# Minibinder design against a Chromobacterium glyoxalase-domain protein

The target is a glyoxalase/fosfomycin resistance/dioxygenase domain-containing protein from Chromobacterium.

Target sequence: MSEIRALPGAYPCLCYDDAVAALAWLERVFGFQRRFAAIENGRVHHSELSLGNAVVMVSSPNPDRNWIGAGSLPGLAQALCVYVADPAAHYARASAQGAEIVQGLKKEDYGAHGYLARDLEGQQWYFSDYLPGEYWES

Starting minibinder: MSSHDIPESQEFTMPKGILRSVLDATGDAFTPEQREAFEAAVEEIIASSPEEAKDATVRFSIEATEDEGERLVEAIAAKALEILREQ

All structures here are computed, and every outcome rests on a predicted interface score, not a measurement.

## Strand 1 and helix 3

What happens when the starting binder takes E11M, G69S, E74Y and L81H?

Prediction: The modelled interface deteriorates sharply. On binder strand 1, M11 keeps the backbone hydrogen bond to target I39. On helix 3, Y74 stays peripheral and S69 hydrogen-bonds to target E40 and N41, but binder E66 and V73 lose target N41 and A38, respectively. H81 gives up leucine's fit against target F36 and H46, a plausible cost.

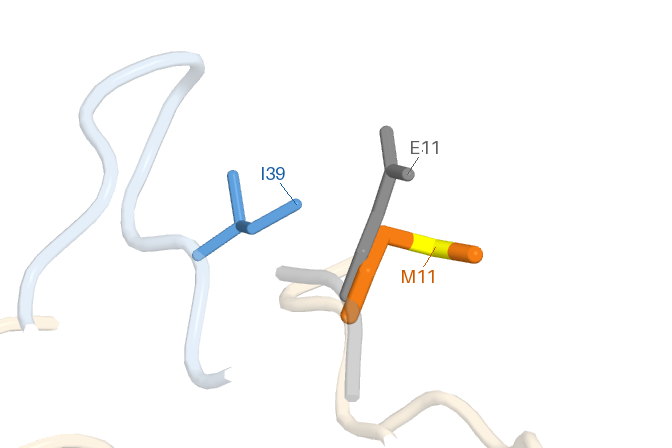
E11M beside target I39, with the old side chain gray, the new one orange and the target blue. In every panel, a dashed line is a polar contact in that particular model; the discussion ignores those that don't recur across predictions.

How do R59Q, E66R, E70D and A80G fare together?

Prediction: This variant is far inferior by the score. On binder strand 2, Q59 loses arginine's salt bridge to target E27, while loop position 66 loses its backbone hydrogen bond to target N41. D70 leaves a negative charge beside target E40. G80 removes a methyl group that meets target F36, and may also loosen the helix.

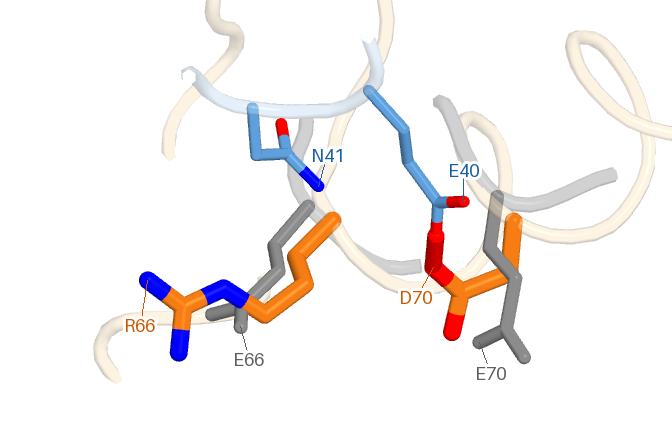
E70D and E66R with target E40 and N41.

What do F12Y and E66D do?

Prediction: They make a poorer predicted binder. Y12 rests against target A38 as phenylalanine does, but the shorter D66 no longer holds target N41. Binder Q10 also lets go of that residue, and new backbone hydrogen bonds from binder S9 apparently do not compensate.

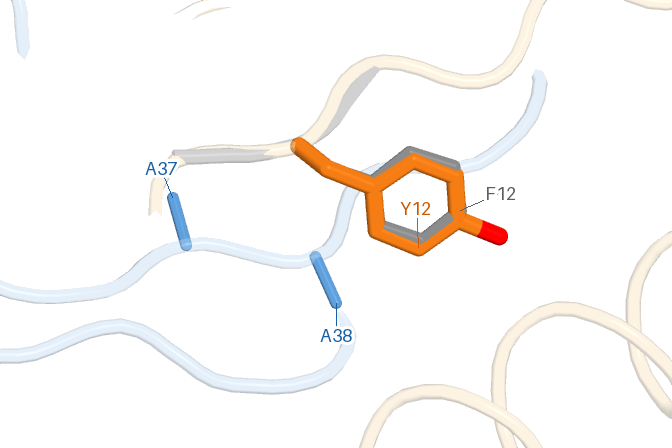
F12Y beside target A37 and A38.

What follows from L81G and L84Y, near the end of helix 3?

Prediction: The pair is strongly disfavored by the calculation. In the incumbent, still the starting design, both leucines meet target F36, and L81 also meets target H46. The variant cannot be placed reliably, so its contacts are unknown; disruption of this nonpolar patch is a reasonable inference.

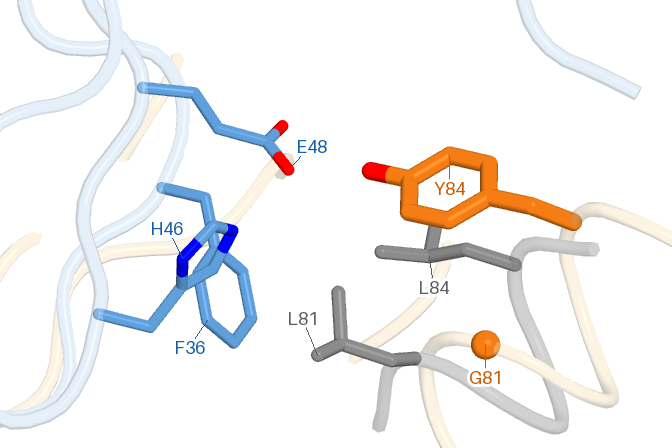
L84Y and L81G with target F36, H46 and E48.

## The two strands and their surroundings

How does the binder respond to T57P and E74S?

Prediction: The modelled interface improves, and this variant becomes the incumbent. On strand 2, T57 contacts only target R35, whereas P57 lies along target Q33, R34 and R35. On helix 3, S74 only brushes target E40 and H45, but removes a negative charge near the former. Broader packing or reduced repulsion could explain the gain, and both mutations carry forward.

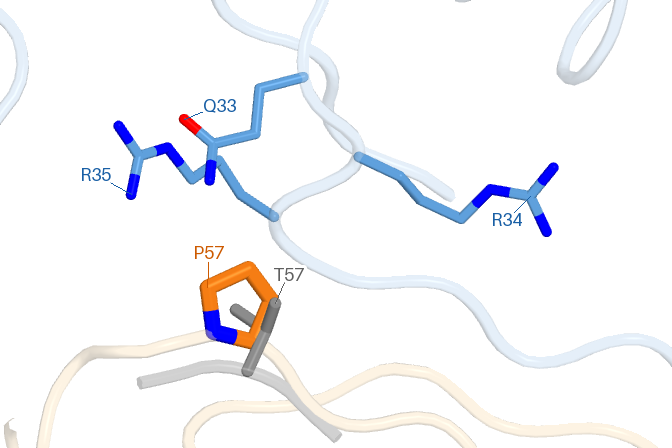
T57P beside target Q33, R34 and R35.

What if Q10L and R59E are added?

Prediction: The score is about level, so the incumbent stays. L10 trades hydrogen bonds with target N41 for contact with target E40, while binder S9 gains a backbone bond to target N41, possibly compensating. E59 has no lasting target contact, but the incumbent's R59 already lacks the starting salt bridge and sits near the like-charged target R34, so there may be little to lose.

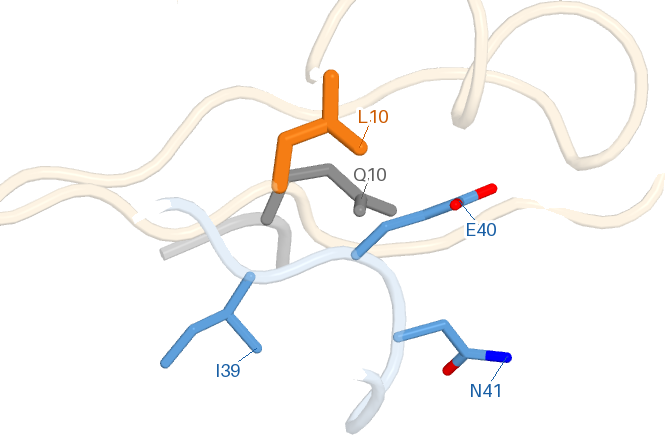
Q10L with target I39, E40 and N41.

Where do E8K and I45V leave the design?

Prediction: Predicted binding is essentially unchanged, and neither mutation is kept. Binder position 8 only grazes target N41 with either charge, and position 45, on helix 2, has no stable target contact before or after.

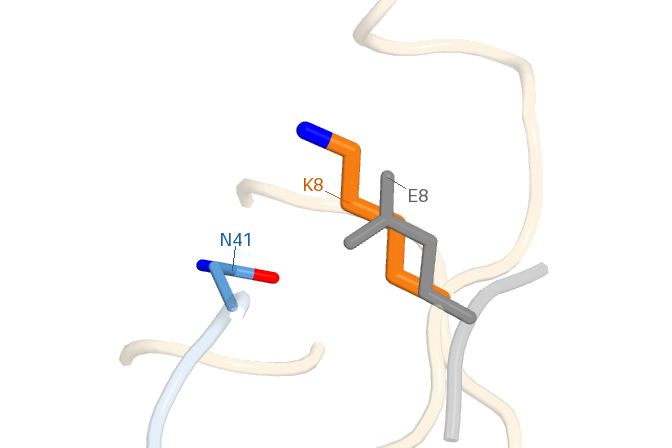
E8K near target N41.

What comes of Q10F, T13A, E66K and S74R?

Prediction: Together they are expected to hurt badly. F10 and K66 both lose hydrogen bonds to target N41, although binder E8 gains one. R74 remains marginal. A13 keeps its backbone bond to target A37 and its contacts with target R34 and F36, so the visible losses center on target N41, though no single mutation can be blamed.

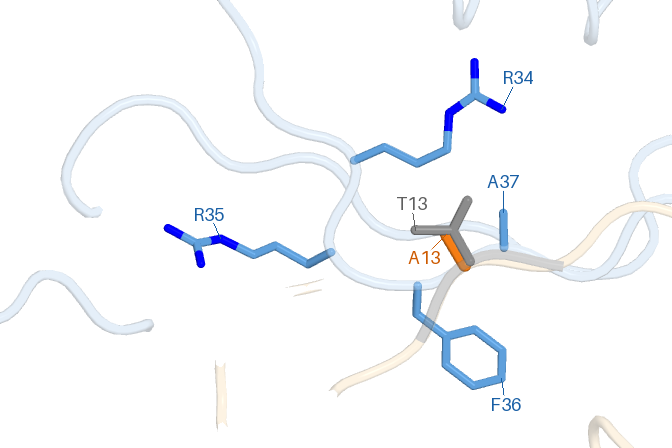
T13A with target R34, R35, F36 and A37.

How does the combination Q10H, T13W, P57H and E66F compare?

Prediction: It is a much poorer predicted binder, with no dependable placement on the target. In the incumbent, T13 and P57 both lie against the stretch around target R34. Bulky rings may not fit there, and the incumbent's bonds from positions 10 and 66 to target N41 are also at risk.

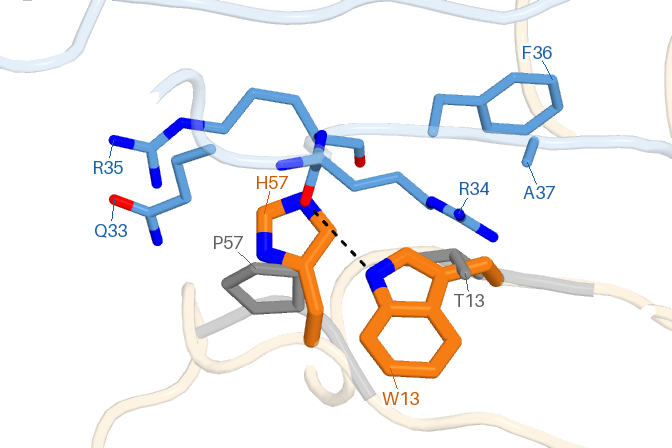
T13W and P57H with the target stretch from Q33 to A37.

What is the effect of Q10R, E11R, E70A and L81I?

Prediction: The calculation heavily disfavors them and leaves the complex's geometry uncertain. The replaced residues contact target N41, I39, E40 and the F36/H46 patch, respectively. Branched isoleucine may suit helix 3 less well than leucine, but without trustworthy new contacts the cause stays open.

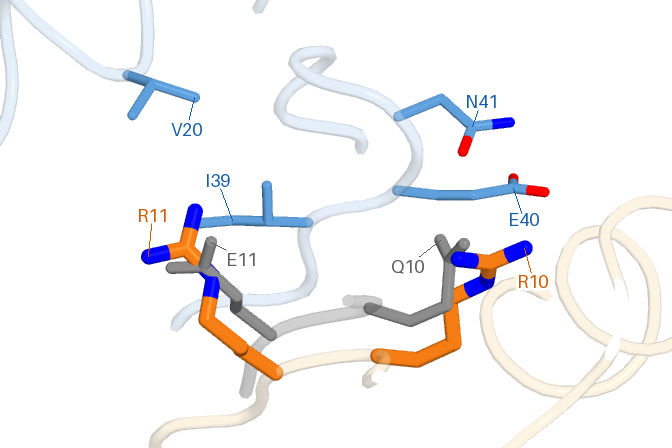
E11R and Q10R with target V20, I39, E40 and N41.

## The loops and the start of helix 3

What do D55F and V73L bring?

Prediction: The variant is inferior by the score, and by a wide margin. Loop residue F55 gains contact with target E3, and L73 keeps valine's partners, target A38, E40 and H45. Hydrogen bonding to target N41 shifts from binder Q10 to E8 and S9. The larger leucine might nudge the binder out of position, but the contacts do not clearly explain so large a drop.

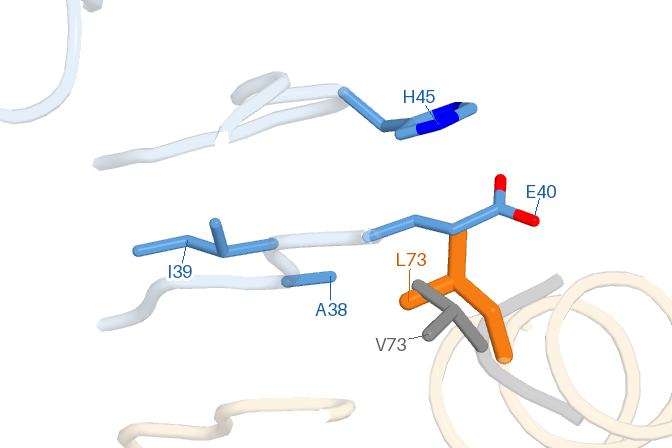
V73L among target A38, I39, E40 and H45.

How do T65S and G69E affect the interface?

Prediction: The modelled interface deteriorates greatly. E69 hydrogen-bonds to target N41 but brings a negative charge close to target E40. Binder E66 loses its hold on target N41, and S65 makes no lasting contact. Repulsion and crowding where glycine leaves space are plausible causes.

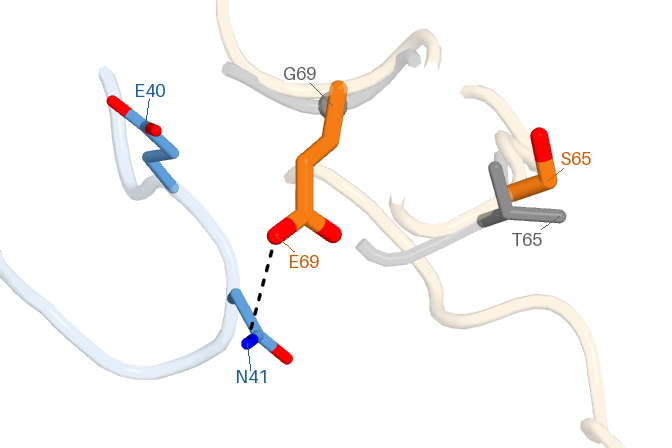
G69E and T65S with target E40 and N41.

## Strand 1 and the target's N41 loop

What happens with T13P and F30L?

Prediction: The pair is expected to hurt severely, and no reliable complex emerges. Proline lacks the amide hydrogen used in strand pairing, so it probably disrupts the backbone link between binder position 13 and target A37. Binder loop residue F30 has no regular target contact to lose.

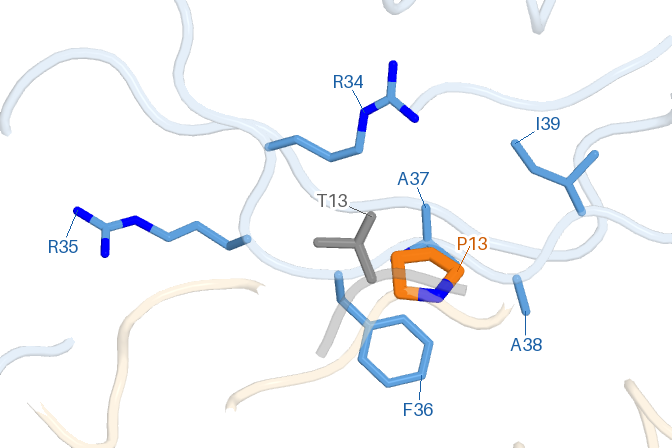
T13P, overlaid on the incumbent's pose, with target R34 through I39.

What about E8I, T13V, P15F and P57H?

Prediction: This is a far poorer predicted binder, whose position on the target is unresolved. In the incumbent, E8 and P15 are peripheral, while T13 and P57 fit against target R34 and its neighbors. Valine is close to threonine in size, but losing a hydroxyl and two rigid prolines could unsettle the strands.

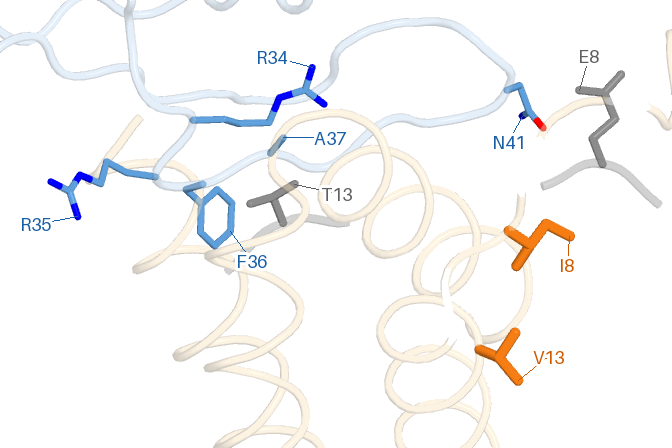
T13V and E8I, superposed on the incumbent's pose, with target R34 through A37 and N41.

How do E8K, Q10N, F30L and E70P perform?

Prediction: The variant is superior by the score and becomes the incumbent, with all four mutations kept. K8 now rests against target N41, N10 retains a hydrogen bond to its backbone, and binder S9 pairs with it backbone to backbone, although binder E66 releases it. L30 stays off the interface. P70 preserves contact with target E40 without glutamate's repelling charge, and proline is often tolerated early in a helix. That is an attractive explanation, but no variant isolates it.

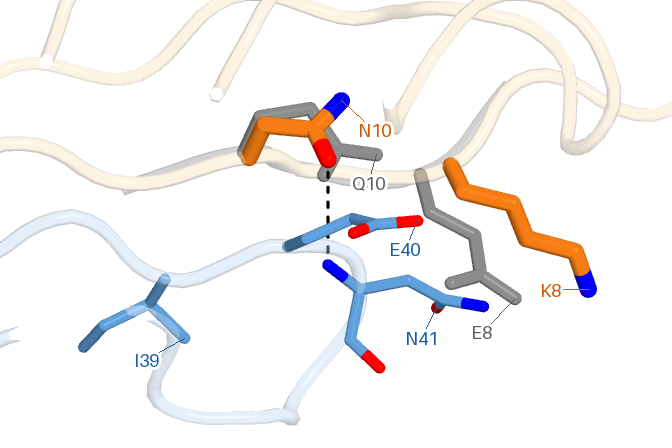
Q10N and E8K with target I39, E40 and N41.

What do the loop mutations S3E and D67A contribute?

Prediction: The calculation shows no real preference, and the incumbent stands. Neither binder position engages the target consistently, before or after mutation.

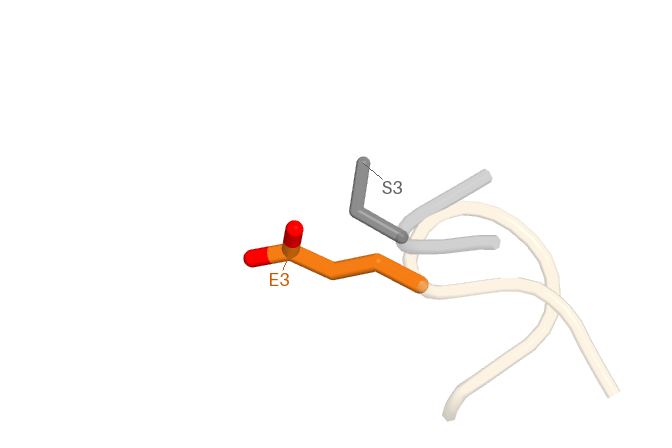
S3E, with no target residue near enough to draw.

## Helix 3, from target F36 to E40

What results from K8V, F12L, A77L and L81Y?

Prediction: The set is strongly disfavored by the calculation. V8 and L12 keep their contacts with target N41 and A38, respectively. L77 fits against target F36 and A38, while Y81 retains target F36 and hydrogen-bonds to target H46 and E48. These gains do not explain the result; extra bulk under the helix or the lost aromatic ring at position 12 might.

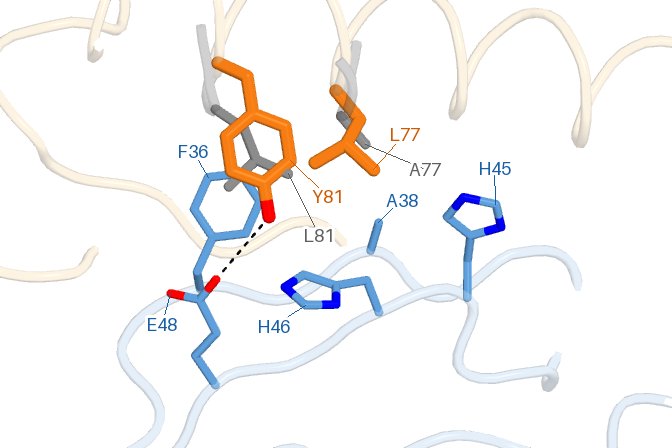
L81Y and A77L with target F36, A38, H45, H46 and E48.

How does the incumbent take N10F and P70D?

Prediction: The mutations are expected to hurt. F10 exchanges a hydrogen bond to the target N41 backbone for contact with target E40. D70 loses proline's contact with target E40, perhaps because like charges repel. A new salt bridge from binder K8 to that glutamate seems insufficient to offset these losses.

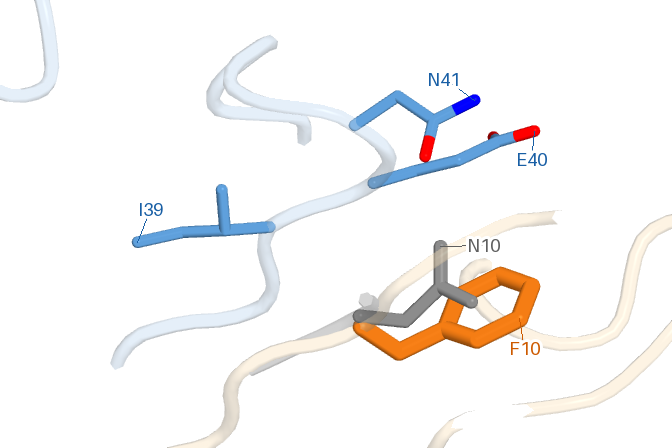
N10F with target I39, E40 and N41.

What do G69A, P70I, A77G and L81K do along helix 3?

Prediction: They yield a much poorer predicted binder. A69 and I70 both contact target E40, but G77 loses light contacts with target A38 and H45, and K81 keeps target F36 while losing target H46. A charge at a nonpolar patch, a flexible glycine within the helix and crowding at position 69 may each contribute.

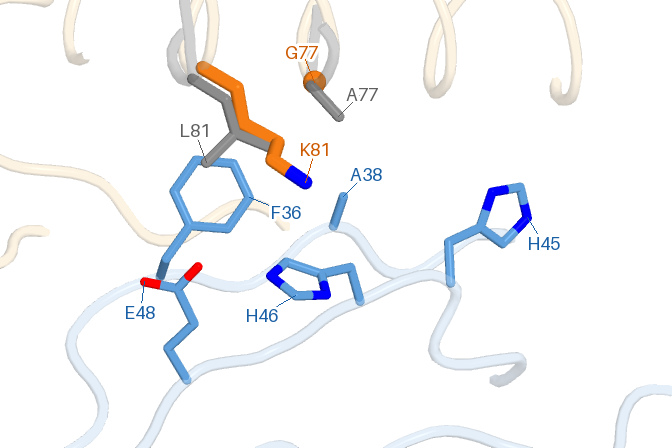
L81K and A77G with target F36, A38, H45, H46 and E48.

## The whole interface

The best design overall carries E8K, Q10N, F30L, T57P, E70P and E74S. It is a far better predicted binder than the start, and its interface is modelled with confidence.

Final sequence: MSSHDIPKSNEFTMPKGILRSVLDATGDALTPEQREAFEAAVEEIIASSPEEAKDAPVRFSIEATEDEGPRLVSAIAAKALEILREQ

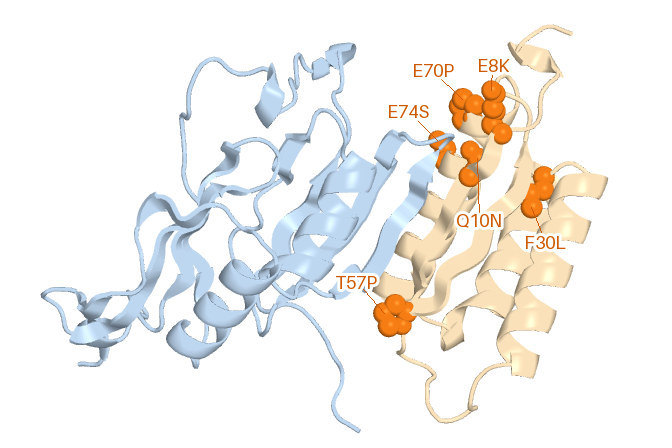
The final complex, with the target pale blue, the binder pale orange and side chains that differ from the start as orange spheres.

The predictions favor a binder strand that pairs with the target backbone: S9 with target N41, E11 with target I39 and T13 with target A37. Around this pairing, binder N10 offers a small polar side chain to the target N41 backbone, nonpolar F12 and M14 cover target A38 and F36, and compact P57 lies against target R34 and R35.

On helix 3, they favor glycine at 69 and uncharged P70 near target E40, V73 against target A38 and H45, and small alanines at 77 and 80. Binder L81 and L84 supply aliphatic surface for target F36, with L81 also reaching target H46.

The calculations argue against acidic side chains at binder positions 69 and 70, extra bulk at 73 or 77, and replacing T13, G69 or L81. Every variant altering one of those last three is a far poorer predicted binder. Because each variant combines mutations, these preferences remain inferences about the individual positions.